The target was ribosome-binding factor A from Desulfurobacteriaceae, a protein that assists maturation of the small ribosomal subunit. Its site comprised a face of β-sheet, a neighboring helix and the C-terminal tail.

Target sequence: MRERRRERLKSLLIRELSDILRIEIDLPDNAFVTIHDVHLSKDGSKVTVFISALKKEDAIKAVEILNKATGYIHHILGKRLKLKVVPRPEFVISPGDLL

Starting nanobody (VHH): EVQLVESGGGLVQPGGSLTLSCAASGSISSFDAMAWYRQAPGKKRELVAGIYWNGVEVYMDSVKGRFTISRDNAKNSVYLQMNSLRAEDTAVYYCTAVDYVVPSASLEPYWGQGTLVTVSS

The predicted pose of the binder on its target:
Amino acid sequence: MRERRRERLKSLLIRELSDILRIEIDLPDNAFVTIHDVHLSKDGSKVTVFISALKKEDAIKAVEILNKATGYIHHILGKRLKLKVVPRPEFVISPGDLL
Amino acid sequence: EVQLVESGGGLVQPGGSLTLSCAASGSISSFDAMAWYRQAPGKKRELVAGIYWNGVEVYMDSVKGRFTISRDNAKNSVYLQMNSLRAEDTAVYYCTAVDYVVPSASLEPYWGQGTLVTVSS
């Protein structure tokens, strides 16, 4: 995948996944869960989603919830995007919140 | 309880290479992430590189292209290959492991004792 195309896809994924997390997933509003960044695999089949929250505890809880909902999120993402290969999300705590 | 032991630090000239190793007392395949942090004298501890459970690697900007993190689940070890070393890389390097599945309220990562890397002419 060319670098310009990957960067546009990355931006699209951040926007679409952010909307899905806000609208379709029951996360606490006061946790302020956000997507810090994404990492798309070389073949585009997977996307690692870096999650931040106001508190580390809330980021940990959000990542747990989101990883249990991966199939549902992947399904919704597929309906929203006109992609031949829709990346399957995997959620992790963003690097700045690891500690 | 998991213990992490770093090794491989030492004195090296600018442009040189070192490999840091971090051996865990137990399986590393269950950790959410493992990472290398460093602390130079008078500086705050900073993330150098990390590797998540799904194999995704992250790097601070100043080490991208020079450092490579890797892990070997069979040896319960994480490595940091450091190439093209610079004076500003001089620091104590710490291995850390994060396991958020543990029900402990501390949410504290496991830390190693540190290994000193000195880059000097």
């Amino acid at each position: 995948m060319r670098e310009r195309r990957r960067e546009r896809l990355k931006s699209l994924l951040i926007r679409e996944l952010s909307d899905i997390l806000r609208i379709e997933i029951d996360l606490p509003d006061n946790a302020f869960v956000t997507i810090h960044d994404v990492h798309l695999s070389k073949d585009g089949s997977k996307v690692t989603v870096f999650i931040s929250a106001l508190k580390k505890e809330d980021a940990i809880k959000a990542v747990e919830i989101l990883n249990k909902a991966t199939g549902y999120i992947h399904h919704i993402l597929g309906k929203r995007l006109k992609l031949k290969v829709v990346p399957r999300p995997e959620f992790v705590i963003s690097p700045g919140d690891l500690l | 309880e998991v213990q992490l032991v770093e090794s491989g630090g030492g004195l090296v000239q600018p442009g040189g290479s070192l490999t840091l190793s971090c051996a865990a007392s137990g399986s590393i395949s269950s950790f959410d992430a493992m990472a290398w942090y460093r602390q130079a004298p008078g500086k705050k501890r900073e993330l150098v590189a990390g590797i998540y459970w799904n194999g995704v690697e992250v790097y601070m900007d100043s080490v991208k292209g020079r450092f490579t993190i890797s892990r070997d689940n069979a040896k319960n070890s994480v490595y940091l290959q450091m190439n093209s070393l610079r004076a500003e890389d001089t620091a104590v390097y710490y291995c850390t492991a994060v396991d958020y599945v543990v029900p402990s309220a501390s949410l504290e990562p496991y830390w190693g004792q540190g290994t000193l890397v000195t880059v000097s002419s």

All structures and outcomes were computed, and binding was never measured. Numbering is sequential along each chain and follows no antibody scheme.

Initially, the binder's CDR2 lay against the target's strands, CDR3 reached the helix and tail, and framework residues Tyr37, Leu47 and Trp111 also met the tail. Each mutant was made from, and compared with, the best design so far.

Y100G, in CDR3, scored below the starting design. Tyr100 had rested against target Lys56, Ile60 and Ile93 and hydrogen-bonded to the backbone of target Leu98, whereas glycine only grazed target Ile60 and Glu64. Contacts also shifted elsewhere, but the likeliest cost was the loss of a ring linking helix, strand and tail.

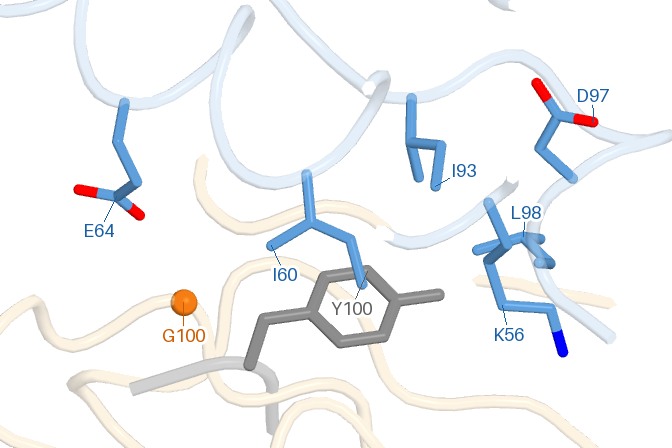
Y100G with target Lys56, Ile60, Ile93 and Leu98, showing the old side chain in gray, the new residue in orange and target residues in blue. These views use one predicted model apiece and draw its polar contacts as dashes; only those that persist from model to model count as bonds in the text.

V102Y, also in CDR3, was expected to enhance affinity and was carried forward. Valine had made no stable contact, while tyrosine lay against Lys61 of the target helix and hydrogen-bonded to it. Lysine offers both a hydrocarbon stem and a polar tip, which may suit a ring bearing a hydroxyl. This apparently outweighed a lost contact between binder Tyr52 and target Leu98.

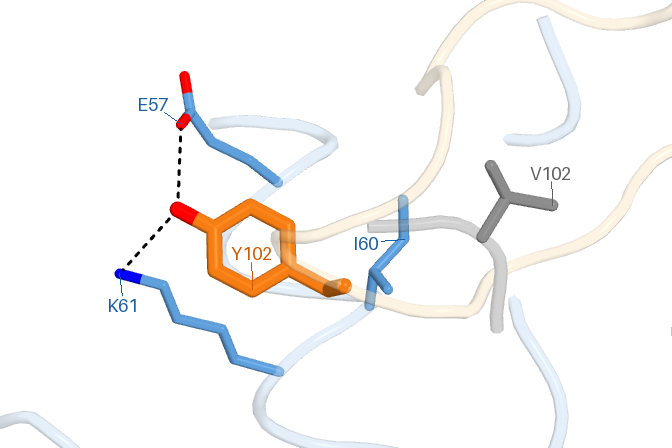
V102Y with target Glu57, Ile60 and Lys61, the old binder overlaid on the new pose.

The CDR2 mutant N54Q scored far below the best design so far, which now contained V102Y. Asn54 had hydrogen-bonded to Thr48 and Glu90 on the target's strands, and with glutamine the binder could not be placed reliably. The amide was retained, so the extra methylene may have carried it past its partners.

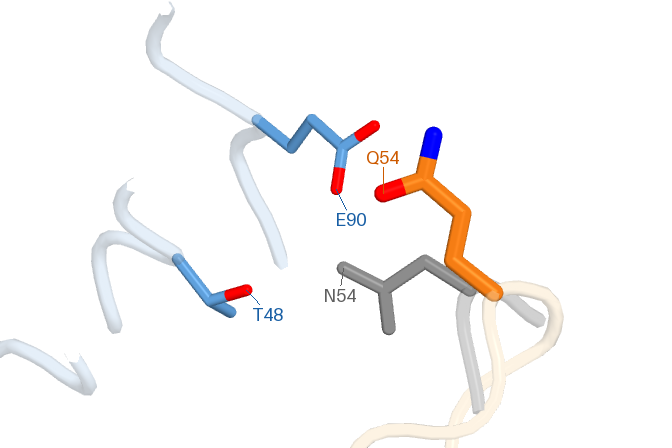
N54Q overlaid on the earlier pose, with target Thr48 and Glu90.

Y100I was expected to reduce affinity sharply. Isoleucine touched target Ile60 and Ile93, just as tyrosine did in this background. Elsewhere, binder Tyr52 regained target Leu98, and the backbone of binder Leu107 lost its hydrogen bond to target Lys56. Hydrophobic contact alone seemed insufficient at position 100.

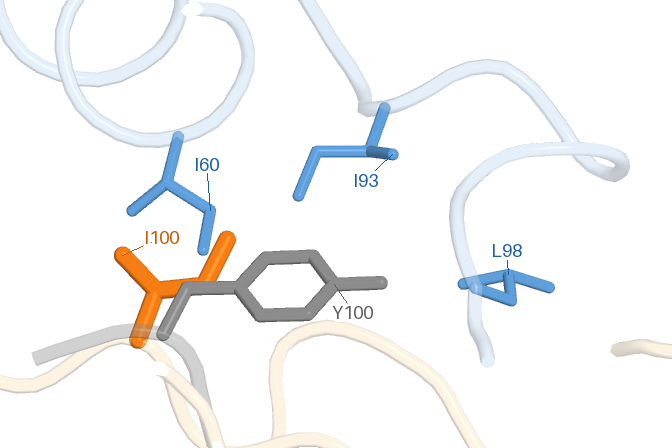
Y100I beside target Ile60, Ile93 and Leu98.

With Y52W, in CDR2, the binder scored far below the best design so far. Tyr52 had nestled among target Phe50, Val92 and Ile93 and hydrogen-bonded to the Ile93 backbone. The mutant gave no dependable complex, perhaps because the bulkier indole could not reproduce that fit.

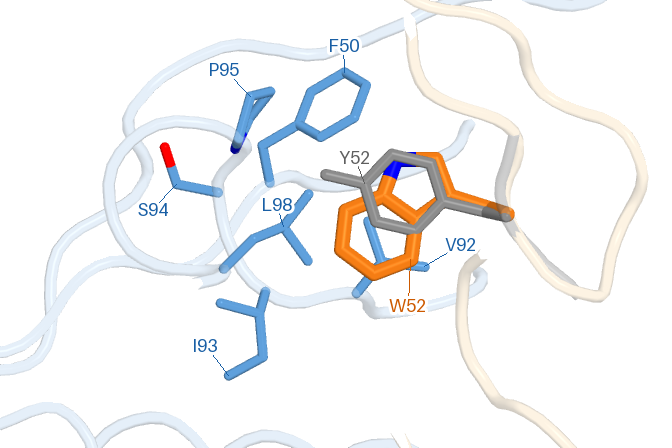
Y52W superposed on the earlier pose, with target Phe50, Val92 and Ile93.

A large reduction in affinity was expected for the adjacent edit W53L. Trp53 had covered target Glu90 and Val92, and leucine left the binding mode uncertain. A broad, flat ring probably covered this stretch of strand better than a small branched chain could.

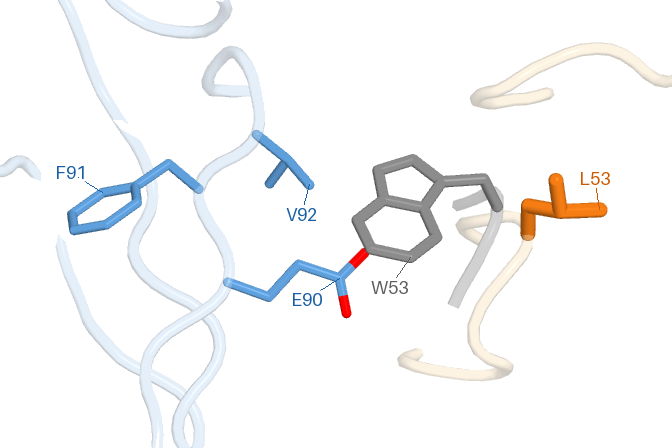
W53L beside target Glu90, Phe91 and Val92.

Y100L scored far below the best design so far. Leucine kept the contacts with target Ile60 and Ile93, and none changed elsewhere, so the contacts did not explain the drop.

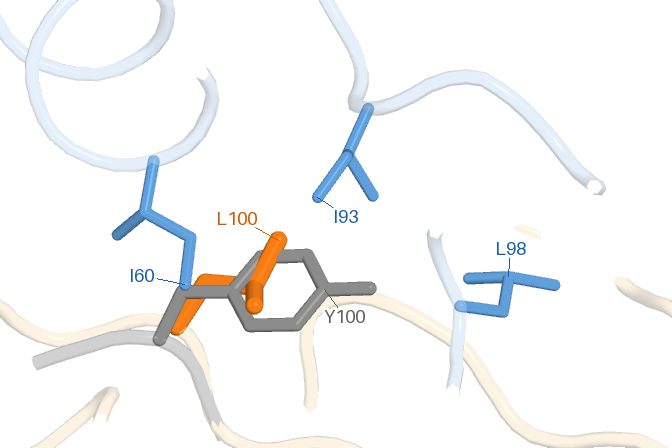
Y100L with target Ile60, Ile93 and Leu98.

Y52L was expected to reduce affinity greatly. No trustworthy placement emerged for this mutant. Leucine was chemically compatible with target Phe50 and Val92, but it lacked both a ring and a polar group to offer the backbone of target Ile93, and either could have mattered.

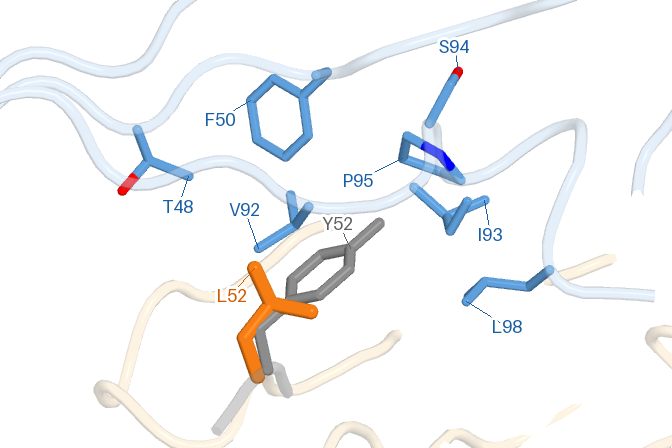
Y52L overlaid on the earlier pose, near target Phe50, Val92 and Ile93.

The N54T mutant scored far below the best design so far. Threonine preserved the hydrogen bond to target Thr48 but merely leaned on target Glu90, to which asparagine had also bonded. Together with N54Q, this suggested that the position needed a polar group at just the reach to bridge both.

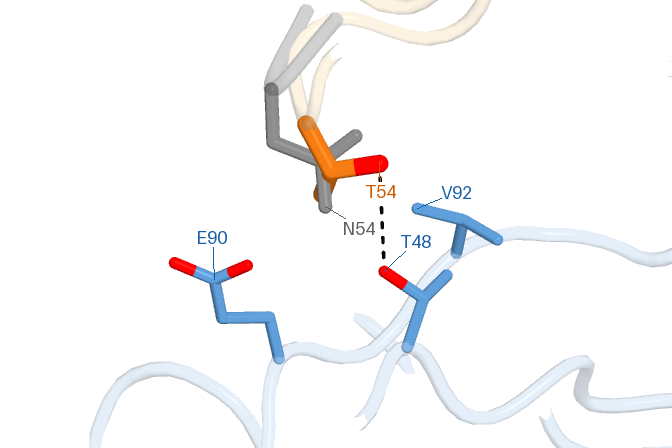
N54T with target Thr48, Glu90 and Val92.

V58F, in CDR2, scored about level with the best design so far and was not kept. Valine had contacted target Phe50 and Pro95. Phenylalanine kept Pro95 but exchanged Phe50 for target Leu98, while binder Tyr52 also reached Pro95. One set of hydrophobic contacts apparently substituted for another.

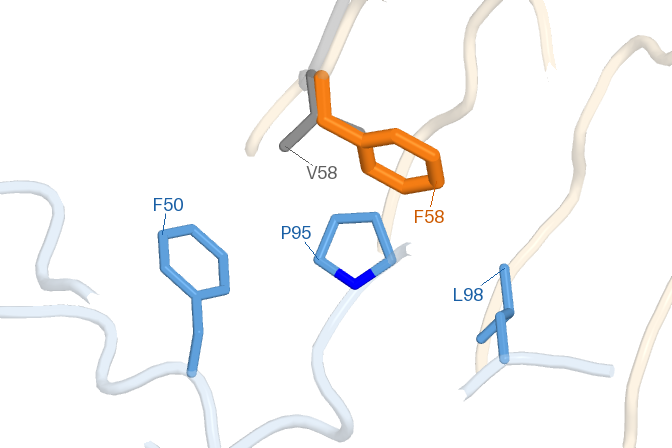
V58F among target Phe50, Pro95 and Leu98.

For V56H, in the same loop, affinity was expected to fall steeply. Histidine retained valine's contacts with target His39 and Thr48 and added target Phe50. Binder Tyr100 gained target Lys56, but binder Leu47 came away from target Pro95. The larger, more polar ring may have been costly to bury or may have nudged the binder out of position.

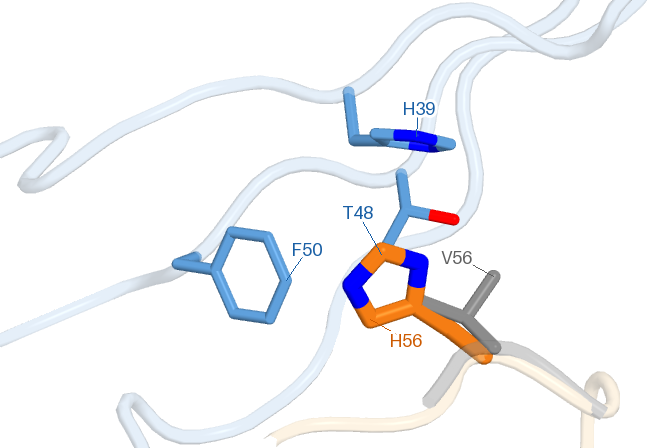
V56H with target His39, Thr48 and Phe50.

Y100F scored below the best design so far. Phenylalanine touched target Ile60 and Ile93 as tyrosine had, and binder Tyr52 regained target Leu98. The result implied a role for the hydroxyl, although the contacts in this background did not show one. Isoleucine and leucine had cost more, possibly because their branched shapes fitted poorly, since even glycine had cost less in the starting background.

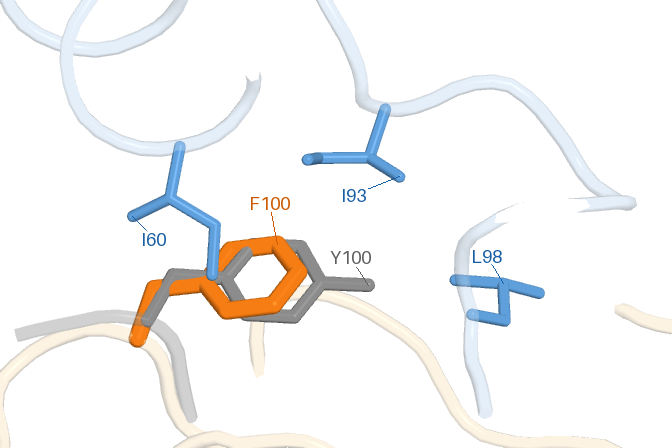
Y100F near target Ile60, Ile93 and Leu98.

Y52H was expected to reduce affinity markedly, and the complex could not be modelled with confidence. Although aromatic and able to hydrogen-bond, histidine may have been too short to engage target Phe50, Val92 and the Ile93 backbone together as tyrosine did.

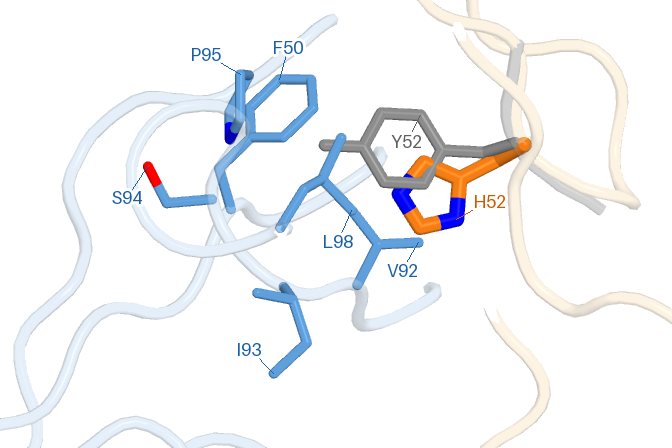
Y52H superposed on the earlier pose, with target Phe50, Val92 and Ile93.

The Y52K mutant scored far below the best design so far. Its orientation on the target was unresolved, but a flexible, charged chain was presumably ill suited to the hydrophobic surface that tyrosine had occupied at target Phe50 and Val92.

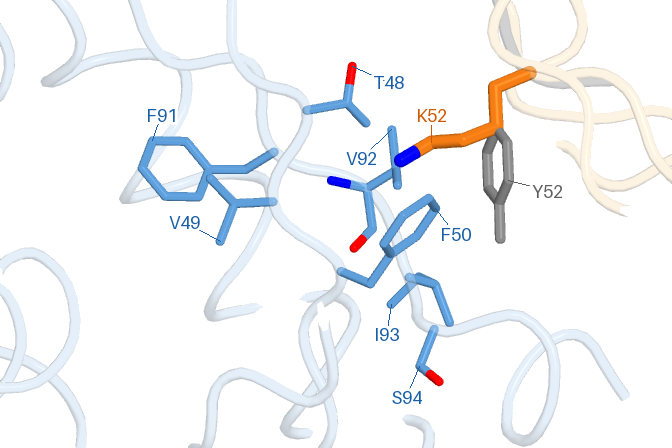
Y52K overlaid on the earlier pose, with target Thr48, Phe50, Val92 and Ile93.

Y102W was expected to reduce affinity. Tryptophan stayed against target Lys61 and extended to target Glu64, but lost tyrosine's hydrogen bond to Lys61. On this charged face of the helix, the polar interaction seemed worth more than added ring surface.

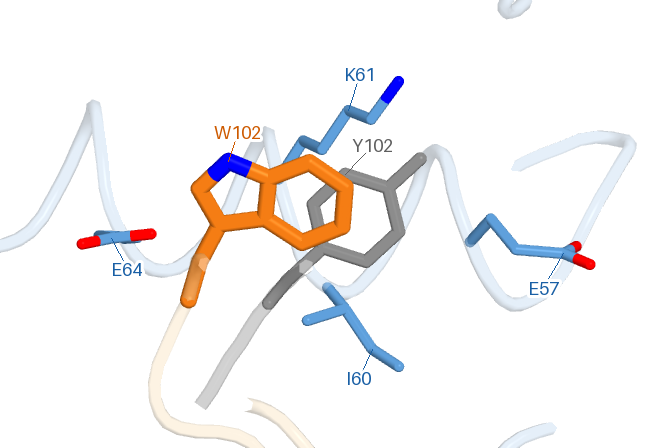
Y102W beside target Glu57, Ile60, Lys61 and Glu64.

With Y52T, the design scored far below the best so far and had no well-defined binding mode. Threonine supplied a hydroxyl, but probably too close to the main chain to reach the backbone of target Ile93, and it had no ring to lay against target Phe50 and Val92.

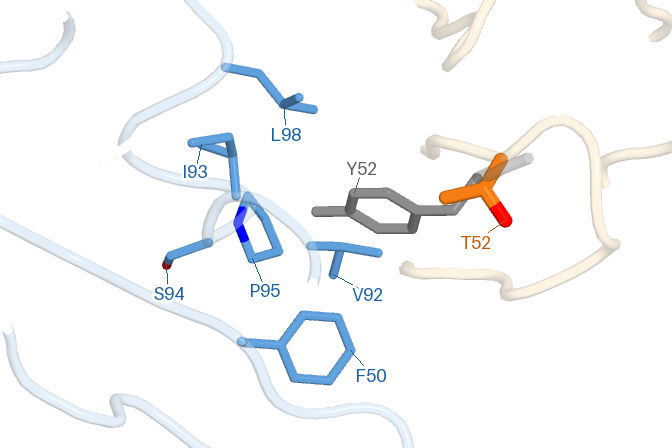
Y52T superposed on the earlier pose, near target Phe50, Val92 and Ile93.

P109A, in CDR3, was expected to enhance affinity greatly and was kept. Proline had pressed against the target's terminal Leu99. Alanine only brushed it, while binder Thr96 and Val98 came into contact with that leucine. Binder Tyr102 gave up its packing against target Lys61 and hydrogen-bonded to the backbone of target Ile60, and binder Leu107 lost its backbone hydrogen bond to target Lys56. The benefit therefore appeared indirect: removing the rigid proline ring may have let CDR3 resettle and the tail sit deeper against the binder.

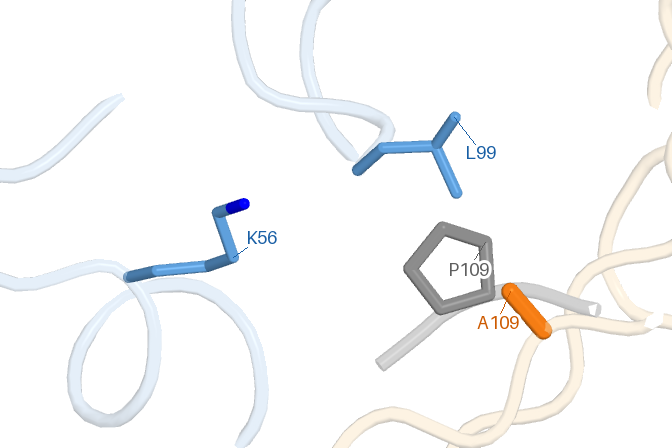
P109A with target Lys56 and Leu99.

The best design overall was V102Y/P109A, which scored far above the starting nanobody and had a confidently predicted interface.

Final sequence: EVQLVESGGGLVQPGGSLTLSCAASGSISSFDAMAWYRQAPGKKRELVAGIYWNGVEVYMDSVKGRFTISRDNAKNSVYLQMNSLRAEDTAVYYCTAVDYVYPSASLEAYWGQGTLVTVSS

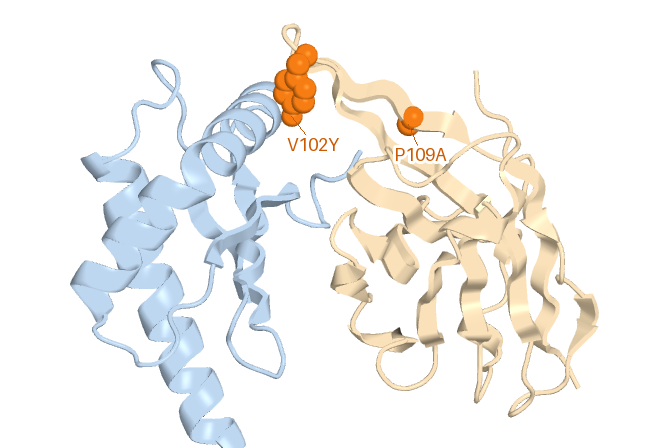
The final complex, with the target in pale blue, the binder in pale orange and the V102Y/P109A side chains as orange spheres.

Against the target's strands, the predictions favored a closely fitted CDR2. It needed Tyr52 to cover target Phe50 and Val92 and bond to the Ile93 backbone, the broad ring of Trp53 over target Glu90 and Val92, and the short amide of Asn54 between target Thr48 and Glu90. Valine was preferred to histidine at binder position 56, whereas position 58 accepted either valine or phenylalanine.

In CDR3, they favored Tyr100 against target Ile60 and Ile93, a hydrogen-bonding Tyr102 on the helix, and a small alanine at 109, with binder Tyr37, Thr96, Val98, Leu107 and Trp111 gathered around target Leu99. They disfavored proline at 109, valine or tryptophan at 102, and every replacement tried at binder positions 52, 53, 54 and 100, even chemically conservative ones.